Scientist: Let me set out the two chains first. The target is the UPF0235 protein KC479_03170, a bacterial protein: MRLKVRLIPRASRDAIAGFDASGNLRIRVTAPPVNGAANAAMLKLVARRLRLAPTSVVLVQGAASRTKVLDVPLDEEAVRSRLRH
The binder is a nanobody, and this is the starting template: QVQLQESGGGLVQAGGSLRLSCAKSGRDDGINNIGWFRQAPGKEREFVAAINLGRGITNYADSVKGRFTILRDKGMNTAYLQMNSLEPEDTAVYYCAASNVLPSSPSDAEFWGQGTQVTVSS

The predicted pose of the binder on its target:
Amino acid sequence: MRLKVRLIPRASRDAIAGFDASGNLRIRVTAPPVNGAANAAMLKLVARRLRLAPTSVVLVQGAASRTKVLDVPLDEEAVRSRLRH
Amino acid sequence: QVQLQESGGGLVQAGGSLRLSCAKSGRDDGINNIGWFRQAPGKEREFVAAINLGRGITNYADSVKGRFTILRDKGMNTAYLQMNSLEPEDTAVYYCAASNVLPSSPSDAEFWGQGTQVTVSS
Repeated sequence: MRLKVRLIPRASRDAIAGFDASGNLRIRVTAPPVNGAANAAMLKLVARRLRLAPTSVVLVQGAASRTKVLDVPLDEEAVRSRLRH
Repeated sequence: QVQLQESGGGLVQAGGSLRLSCAKSGRDDGINNIGWFRQAPGKEREFVAAINLGRGITNYADSVKGRFTILRDKGMNTAYLQMNSLEPEDTAVYYCAASNVLPSSPSDAEFWGQGTQVTVSS
């Protein structure tokens, strides 16, 4: 599925903070928004939290934007279920 | 620091085929996408095709759909562009690019190859 996210870099800790009212998954990473570091940290965090291989979460849109689109090898129900626990 | 090595360009008759290759080397976590772009004389660099090395998710420009196929060898960090049914308007310098996003425009690219000439004669 295509997962809409909002990336918050330079946060106090790495965390997935749930969906907002617009359907964006809020993601916090400690990494700075330079040289793709925040994007790399986001991809690792999402893959770990969803129990997916690190290379299986693909950034498909918004490399330089706070709002991004990820392609994940799960349907939406599976994503939401794995995020609840 | 990522290095890209392109090969496979050349001269081909219209209706012919070529296969381009792009090998990615060097260490940079998160740089898992390879794209092909092209630049004809007097034109801007334009997107052709891209692939994610992990899952093989692809994207194609409308102008090449059905004629070009992008493929990967995950173990070798290599992408291939199989170009079939080549037309004179496909004549360009073809550039390999690498990025942490599946690219669709030149601004998505973080690293570029040197380019390889493809010339399609009528």
Residues are numbered sequentially along each chain as shown. Where on the target does the nanobody sit?

Colleague: On a patch built from two strand segments, V58 to Q61 and D71 to V72, with a helix carrying N39, A40, L43 and K44 on one side, and loops around N35, G36, S56, A63 and P73. Much of it is greasy, with a negative charge at D71 and a positive one at K44. In the template, CDR2 and CDR3 do most of the work. Binder N52 and I57 touch target V58, and I57 also reaches D71. Binder R55 pairs with D71. Binder V101 rests against L59, V60 and A63, while the backbone of L102 hydrogen-bonds with the backbone of L59. All of this is computed: models generated the complexes, and the effects on binding were predicted from those modelled interfaces, with nothing measured.

Scientist: Start with R55 in CDR2. Does the R55P swap show enhanced affinity over the template?

Colleague: No, predicted affinity is diminished, so the template stays as it is. The R55 side chain hydrogen-bonds to the backbone of target S56 and D71, forms a salt bridge with D71, and lies against S56 and P73. P55 keeps S56 and adds V58, and binder V101 picks up Q61, but the charged and hydrogen-bonded contacts are gone. Proline has no charge to offer D71, which probably accounts for the loss.

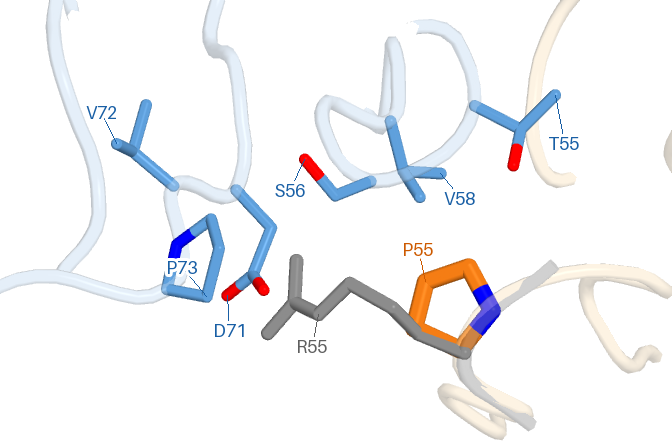
Close-up of R55P, with the old side chain in gray, the new one in orange and target residues T55, S56, V58, D71, V72 and P73 in blue. Only one of the repeated predictions is pictured each time, with dashes for its possible hydrogen bonds; the discussion ignores those that don't recur across predictions.

Scientist: Next, N52, also in CDR2, facing target V58. I'd like to know whether N52I tends to improve or spoil binding to the target.

Colleague: It tends to spoil it, and by a large margin in the predictions; N52 is retained. N52 sits against V58 in the template. With I52 the model no longer settles on a trustworthy arrangement, so there are no new contacts to read. A greasy side chain opposite a valine looks reasonable on paper, and the contacts don't explain why it fares so badly.

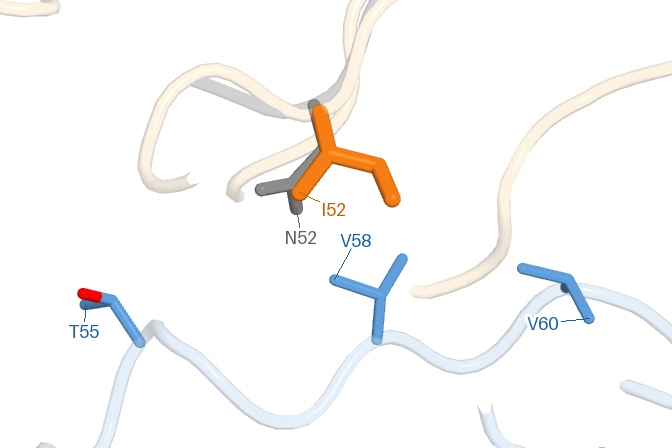
Close-up of N52I, with the variant laid onto the earlier design's pose and target residues T55, V58 and V60 shown.

Scientist: Now a double swap, N33S in CDR1 with V101A in CDR3. Classify its effect on binding as increased, decreased or unchanged.

Colleague: Decreased, according to the predictions, and neither swap is kept. N33 only grazes target V58, whereas V101 lies against L59, V60 and A63. The pair leaves the modelled interface uncertain. Alanine is smaller than valine and would cover less of that greasy surface, which may contribute, but the two changes came together and this design can't divide the blame.

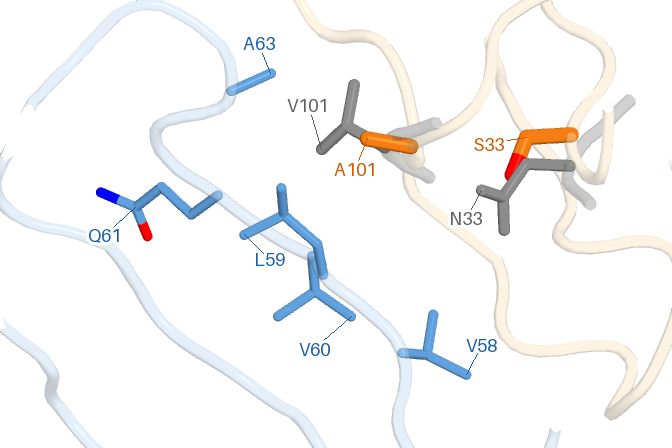
Close-up of V101A and N33S, with target residues V58, L59, V60, Q61 and A63 shown.

Scientist: Back to position 55, with a greasy side chain this time. Categorise R55I: affinity-enhancing, affinity-reducing or affinity-neutral.

Colleague: Affinity-reducing, with a large predicted drop, so R55 remains. The arginine's salt bridge to D71 and its hydrogen bonds to the backbone of S56 and D71 are what is at stake here. I55 can make neither kind of contact through its side chain, and the model can't place the complex reliably. Leaving D71 without a charged partner is the likely problem.

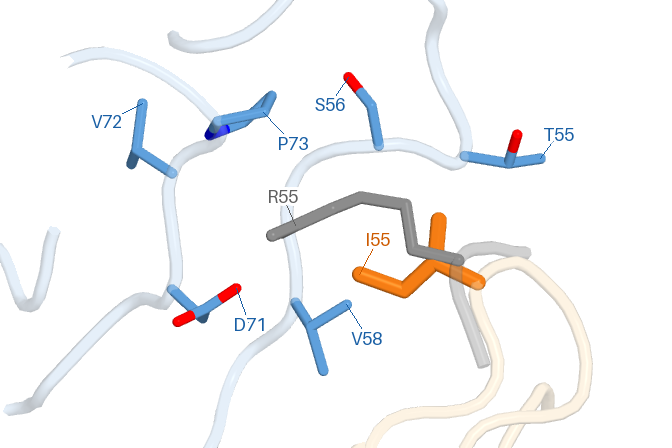
Close-up of R55I, with target residues T55, S56, V58, D71, V72 and P73 shown.

Scientist: Here are two tyrosines at once: N33Y in CDR1 and G54Y in CDR2. Is the binder improved by them?

Colleague: It appears not; predicted binding worsens greatly, and the template is unchanged. In the template N33 is only marginally in touch with target V58, and G54 with T55. After the swaps the model gives no dependable view of either tyrosine's contacts. Two large aromatic rings replacing small residues at the edge of the interface may simply crowd it, though which one matters more can't be told.

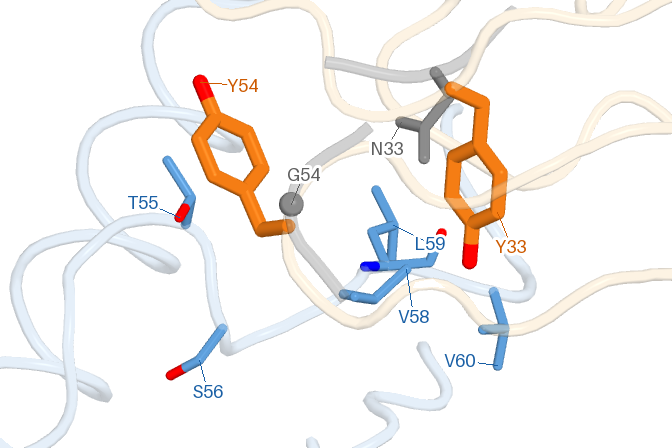
Close-up of G54Y and N33Y, with the variant laid onto the earlier design's pose and target residues T55, S56, V58, L59 and V60 shown.

Scientist: What about a polar but uncharged side chain at 55? Does R55Q show enhanced affinity over the template?

Colleague: No, it is strongly diminished in the predictions, and R55 stays. Glutamine can still hydrogen-bond, so in principle it could replace part of what R55 does with the backbone of S56 and D71. What it can't supply is the positive charge for the salt bridge with D71. The modelled complex becomes unreliable, which fits the idea that the charge matters.

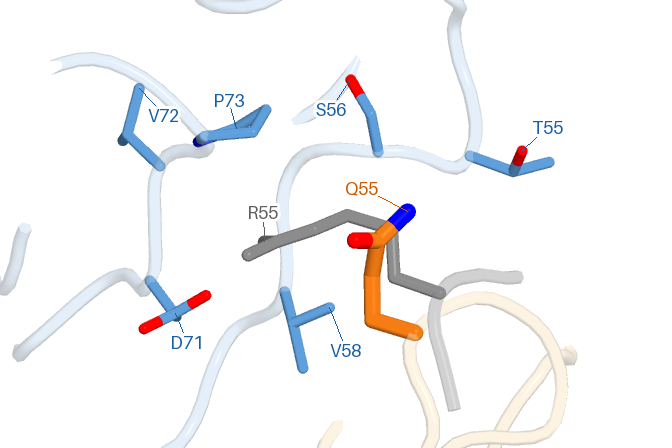
Close-up of R55Q, with target residues T55, S56, V58, D71, V72 and P73 shown.

Scientist: Histidine at the same place, then. Would R55H tend to improve or spoil binding to the target?

Colleague: It tends to spoil it, again with a large predicted loss, so the arginine is kept. Histidine is shorter than arginine and mostly uncharged at neutral pH, which makes it a weak stand-in opposite D71. The model offers no arrangement it is sure of, so whether H55 keeps any contact with S56 or P73 is unknown.

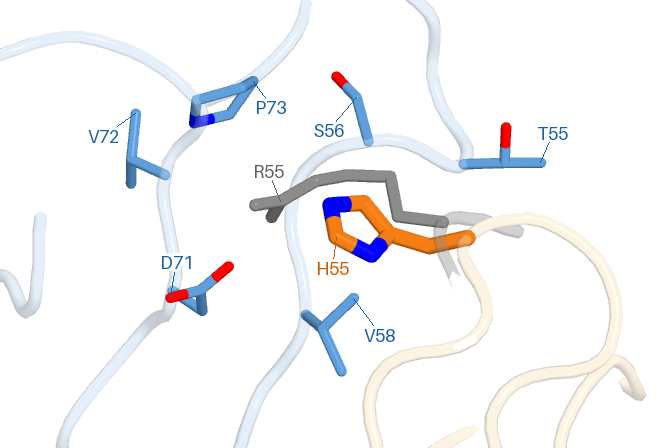
Close-up of R55H, with target residues T55, S56, V58, D71, V72 and P73 shown.

Scientist: Move along CDR2 to I57, which touches target V58 and D71. Classify I57K as increasing binding, decreasing it or leaving it unchanged.

Colleague: Decreased, the predictions say, and I57 is retained. A lysine might seem attractive with D71 so near, but R55 already pairs with that aspartate. The greasy contact with V58 is a poor match for a charged side chain, which is the probable reason. The model's picture of the variant interface isn't firm enough to show where K57 goes.

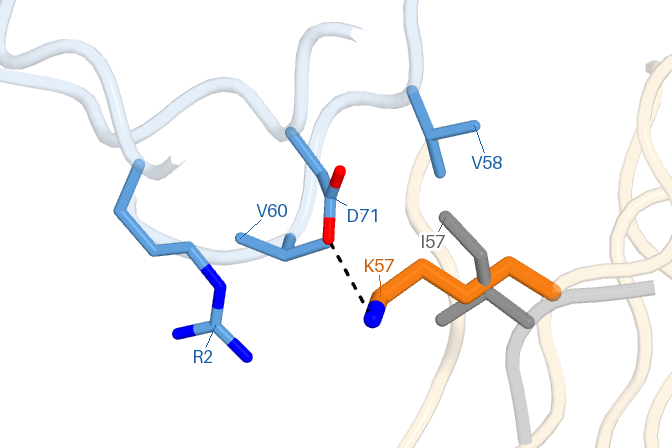
Close-up of I57K, with target residues R2, V58, V60 and D71 shown.

Scientist: Another pair: N32R in CDR1, near target T55, together with R55Y in CDR2. How would you categorise it: affinity-enhancing, affinity-reducing or affinity-neutral?

Colleague: Affinity-reducing, by a wide predicted margin; the template carries on without either swap. N32 has only a glancing contact with T55, while R55 holds the salt bridge to D71. Y55 is large and aromatic but uncharged, so it can't restore that pairing. The new R32 evidently doesn't rescue the design, though its own effect is hidden by the change beside it, and the modelled pose is too uncertain to help.

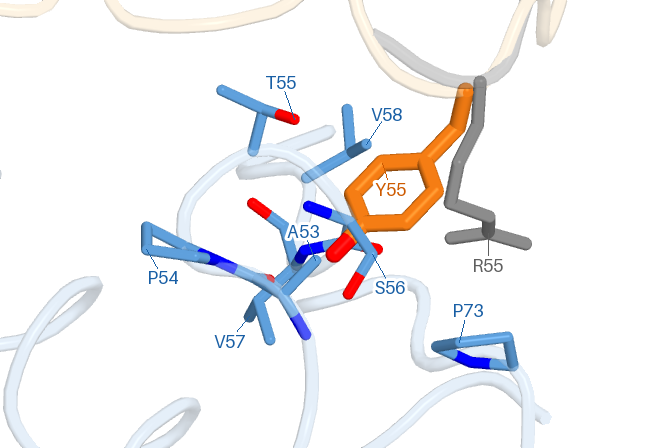
Close-up of R55Y, with the variant laid onto the earlier design's pose and target residues A53, P54, T55, S56, V57, V58 and P73 shown.

Scientist: Position 52 again, this time with a polar ring. Is the binder improved by N52H?

Colleague: It appears so: predicted binding is better, and H52 is carried forward into the template. H52 rests against target V58 just as N52 did. Around it, binder N32 now touches T55, R55 also reaches V58, and the N100 side chain hydrogen-bonds to the backbone of G36. Histidine's larger ring may give V58 more to lean on while staying polar, but the gains elsewhere could matter as much.

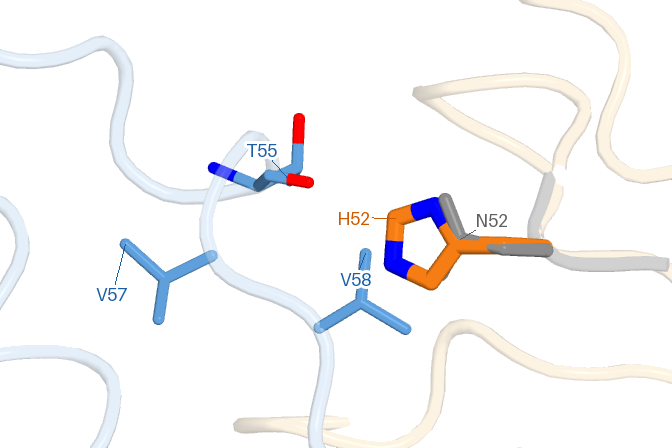
Close-up of N52H, with target residues T55, V57 and V58 shown.

Scientist: With H52 in place, consider that N100 in CDR3. Does N100T show enhanced affinity over the new template?

Colleague: Yes, enhanced in the predictions, so T100 joins H52 in the template. N100 had the single hydrogen bond to the backbone of target G36. T100 gives that up, but it packs against G36 and N39 and hydrogen-bonds to N39 instead. Threonine carries both a hydroxyl and a methyl group, which plausibly suits a spot offering both polar and packing contacts.

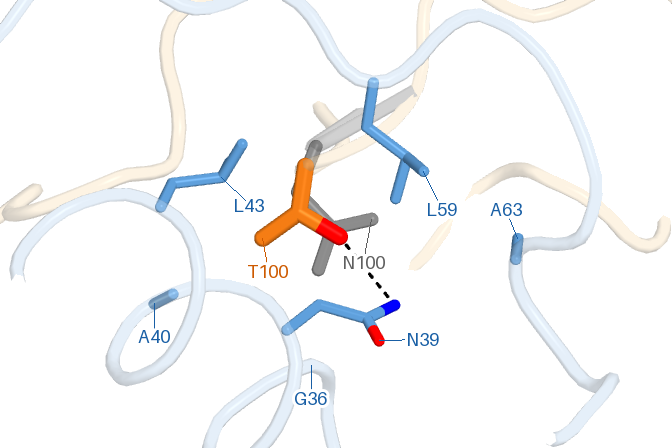
Close-up of N100T, with target residues G36, N39, A40, L43, L59 and A63 shown.

Scientist: The template has changed, so position 55 is worth another look. Would R55N tend to improve or spoil binding to the target?

Colleague: It tends to spoil it, with a large predicted drop, and R55 is kept. In this template R55 touches V58 as well as S56 and P73, besides its salt bridge with D71 and its hydrogen bonds to the backbone of S56 and D71. Asparagine is polar but short and uncharged, so the pairing with D71 can't survive. The variant's interface is not modelled with any certainty.

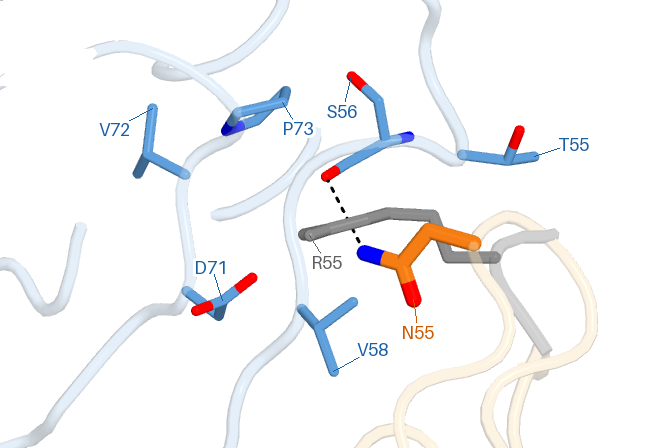
Close-up of R55N, with target residues T55, S56, V58, D71, V72 and P73 shown.

Scientist: Now a gentle pair: D29E in CDR1, near target A40 and K44, and I57L in CDR2. Classify the effect on binding as increased, decreased or unchanged.

Colleague: Increased, as predicted, and both swaps enter the template. D29 was only at the fringe of A40 and K44, whereas E29 forms a salt bridge with K44. Glutamate keeps the negative charge on a longer side chain, which probably helps it reach. L57 holds the same contacts as I57, with V58 and D71. The new salt bridge is the visible difference, but the swaps weren't separated, so the credit remains shared.

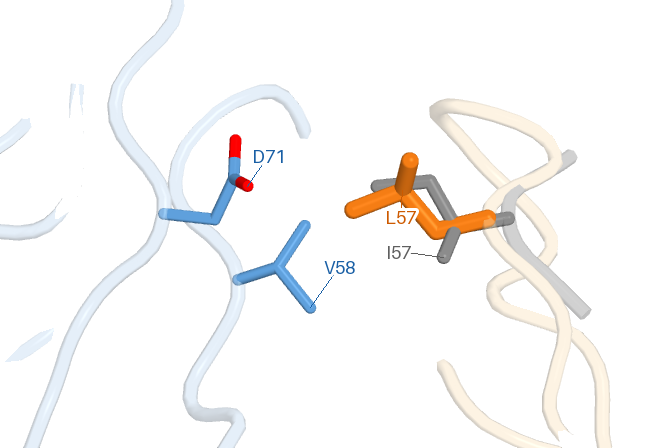
Close-up of I57L, with target residues V58 and D71 shown.

Scientist: In CDR3, V101 faces target L59, V60 and A63. Categorise V101T: affinity-enhancing, affinity-reducing or affinity-neutral.

Colleague: Affinity-neutral; the predictions put it about level with the template, which therefore keeps V101. T101 touches the same three residues. Binder D108 also gains contact with A63, and E110 with N35 and G36, yet none of this shows up as a benefit. Threonine is close to valine in size and shape, which may be why the exchange costs so little.

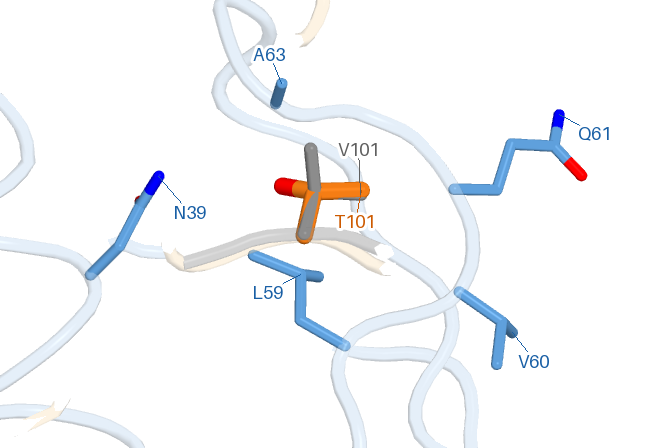
Close-up of V101T, with target residues N39, L59, V60, Q61 and A63 shown.

Scientist: Try a bigger ring at 52 alongside a change in CDR3: H52W with E110H. Is the binder improved by this pair?

Colleague: It appears not; predicted binding worsens greatly, and H52 and E110 both stay. H52 lies against V58, and E110 sits loosely near N35, G36 and N39. With both replaced, the model loses its grip on the interface. Tryptophan is bulkier and less polar than histidine and may not fit against V58, but the E110 change came with it, so the cause is unsettled.

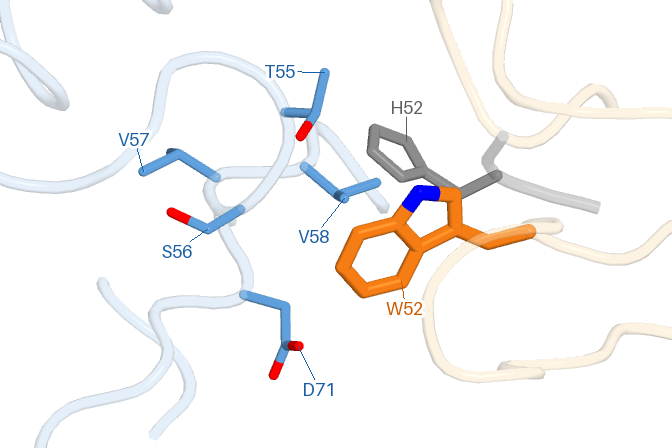
Close-up of H52W, with target residues T55, S56, V57, V58 and D71 shown.

Scientist: A small change in CDR3 next: D108, which lies near target A63. Does D108N show enhanced affinity over the template?

Colleague: No, somewhat diminished by the predictions, so D108 is retained. N108 has the same faint contact with A63 that D108 had, and no other contact is seen to change. The swap removes a negative charge while barely altering size, but the contacts don't show why that should matter here.

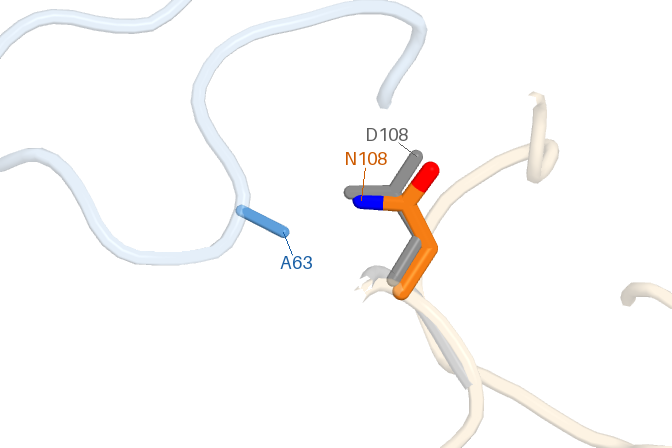
Close-up of D108N, with target residue A63 shown.

Scientist: G30 in CDR1 has no side chain and sits near target A40 and L43. Would G30K tend to improve or spoil binding to the target?

Colleague: It tends to spoil it, and the predicted loss is large, so G30 stays. K30 does find contacts: its side chain hydrogen-bonds to the backbone of N35 and packs against G36 and A40, and binder L102 gains V60. In exchange, E29 loses its salt bridge with K44, and T100 loses both its packing on G36 and its hydrogen bond to N39. A long, charged side chain where there was none seems to disturb its neighbours more than it contributes.

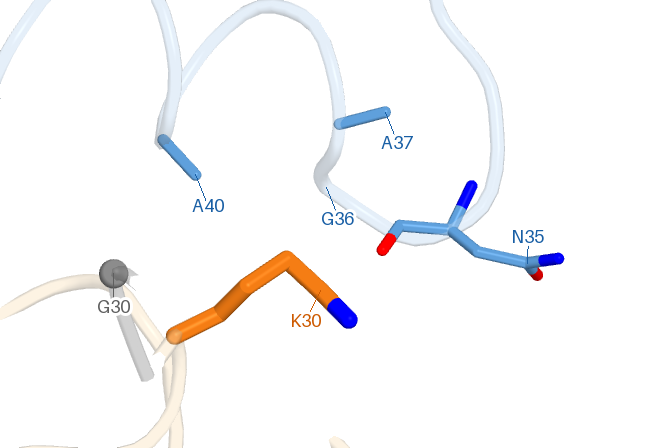
Close-up of G30K, with target residues N35, G36, A37 and A40 shown.

Scientist: And L57, which came in with E29? Classify L57S as increasing binding, decreasing it or leaving it unchanged.

Colleague: Decreased, and strongly, in the predictions; L57 is kept. Leucine packs against V58 and D71. S57 hardly reaches V58 and has no listed contact with D71. Serine is small and polar, so the likeliest reading is that too little greasy surface is left to cover V58.

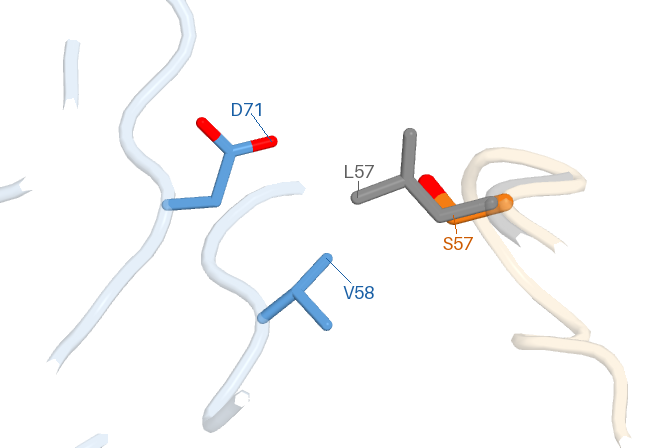
Close-up of L57S, with target residues V58 and D71 shown.

Scientist: One more pair in CDR2: G54Y with R55I. Categorise it as affinity-enhancing, affinity-reducing or affinity-neutral.

Colleague: Affinity-reducing, with a large predicted loss, and the template is left alone. G54 makes only slight contact with T55, while R55 has its full set of contacts with S56, V58, D71 and P73. I55 removes the charge that pairs with D71, and Y54 doesn't make up for it. The modelled interface is too doubtful to show what the tyrosine does.

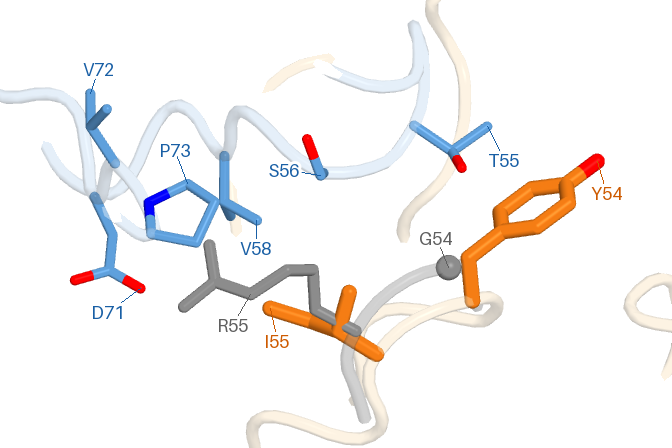
Close-up of R55I and G54Y, with target residues T55, S56, V58, D71, V72 and P73 shown.

Scientist: That was the last design. Which one stands as the best overall?

Colleague: The template carrying N52H, N100T, D29E and I57L, which is predicted to bind far better than the starting nanobody. Its sequence: QVQLQESGGGLVQAGGSLRLSCAKSGRDEGINNIGWFRQAPGKEREFVAAIHLGRGLTNYADSVKGRFTILRDKGMNTAYLQMNSLEPEDTAVYYCAASTVLPSSPSDAEFWGQGTQVTVSS

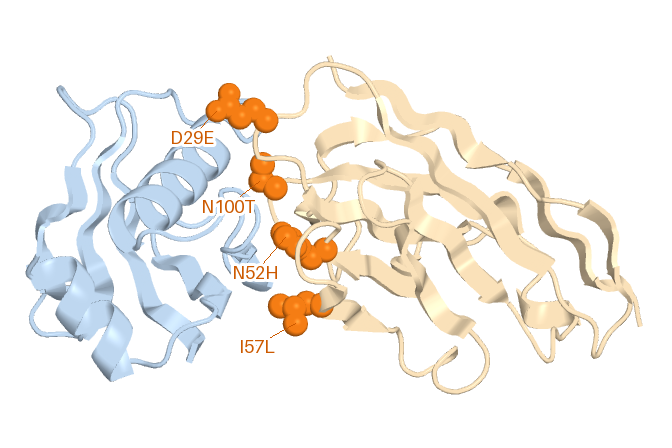
The whole final complex, with the target in pale blue, the binder in pale orange and the side chains that differ from the start as orange spheres.

Scientist: So what does this target want from a binder?

Colleague: The predictions favor, above all, an arginine at 55. Proline, isoleucine, glutamine, histidine, asparagine and tyrosine all fare worse there, the last only tested beside another swap. What they share is the lack of a full positive charge for D71. Lysine wasn't tried.

Position 57 wants a greasy, medium-sized side chain against V58: isoleucine and leucine serve, while lysine and serine lose out. Position 52 favors histidine over asparagine. Isoleucine does badly there, and tryptophan does too, though alongside another change.

In CDR3, threonine at 100 suits G36 and N39. Valine or threonine works at 101 against L59, V60 and A63; alanine looks worse, but it was only tested with N33S. L102 contributes a backbone hydrogen bond to L59, and D108 is better left alone, for reasons the contacts don't reveal.

In CDR1, a glutamate at 29 can pair with K44, though its benefit was never separated from that of L57. The things to avoid are a lysine at 30, which costs neighbouring contacts, and, more tentatively, tyrosines at 33 and 54, which were never tested alone. Whether any of these designs really binds remains unknown.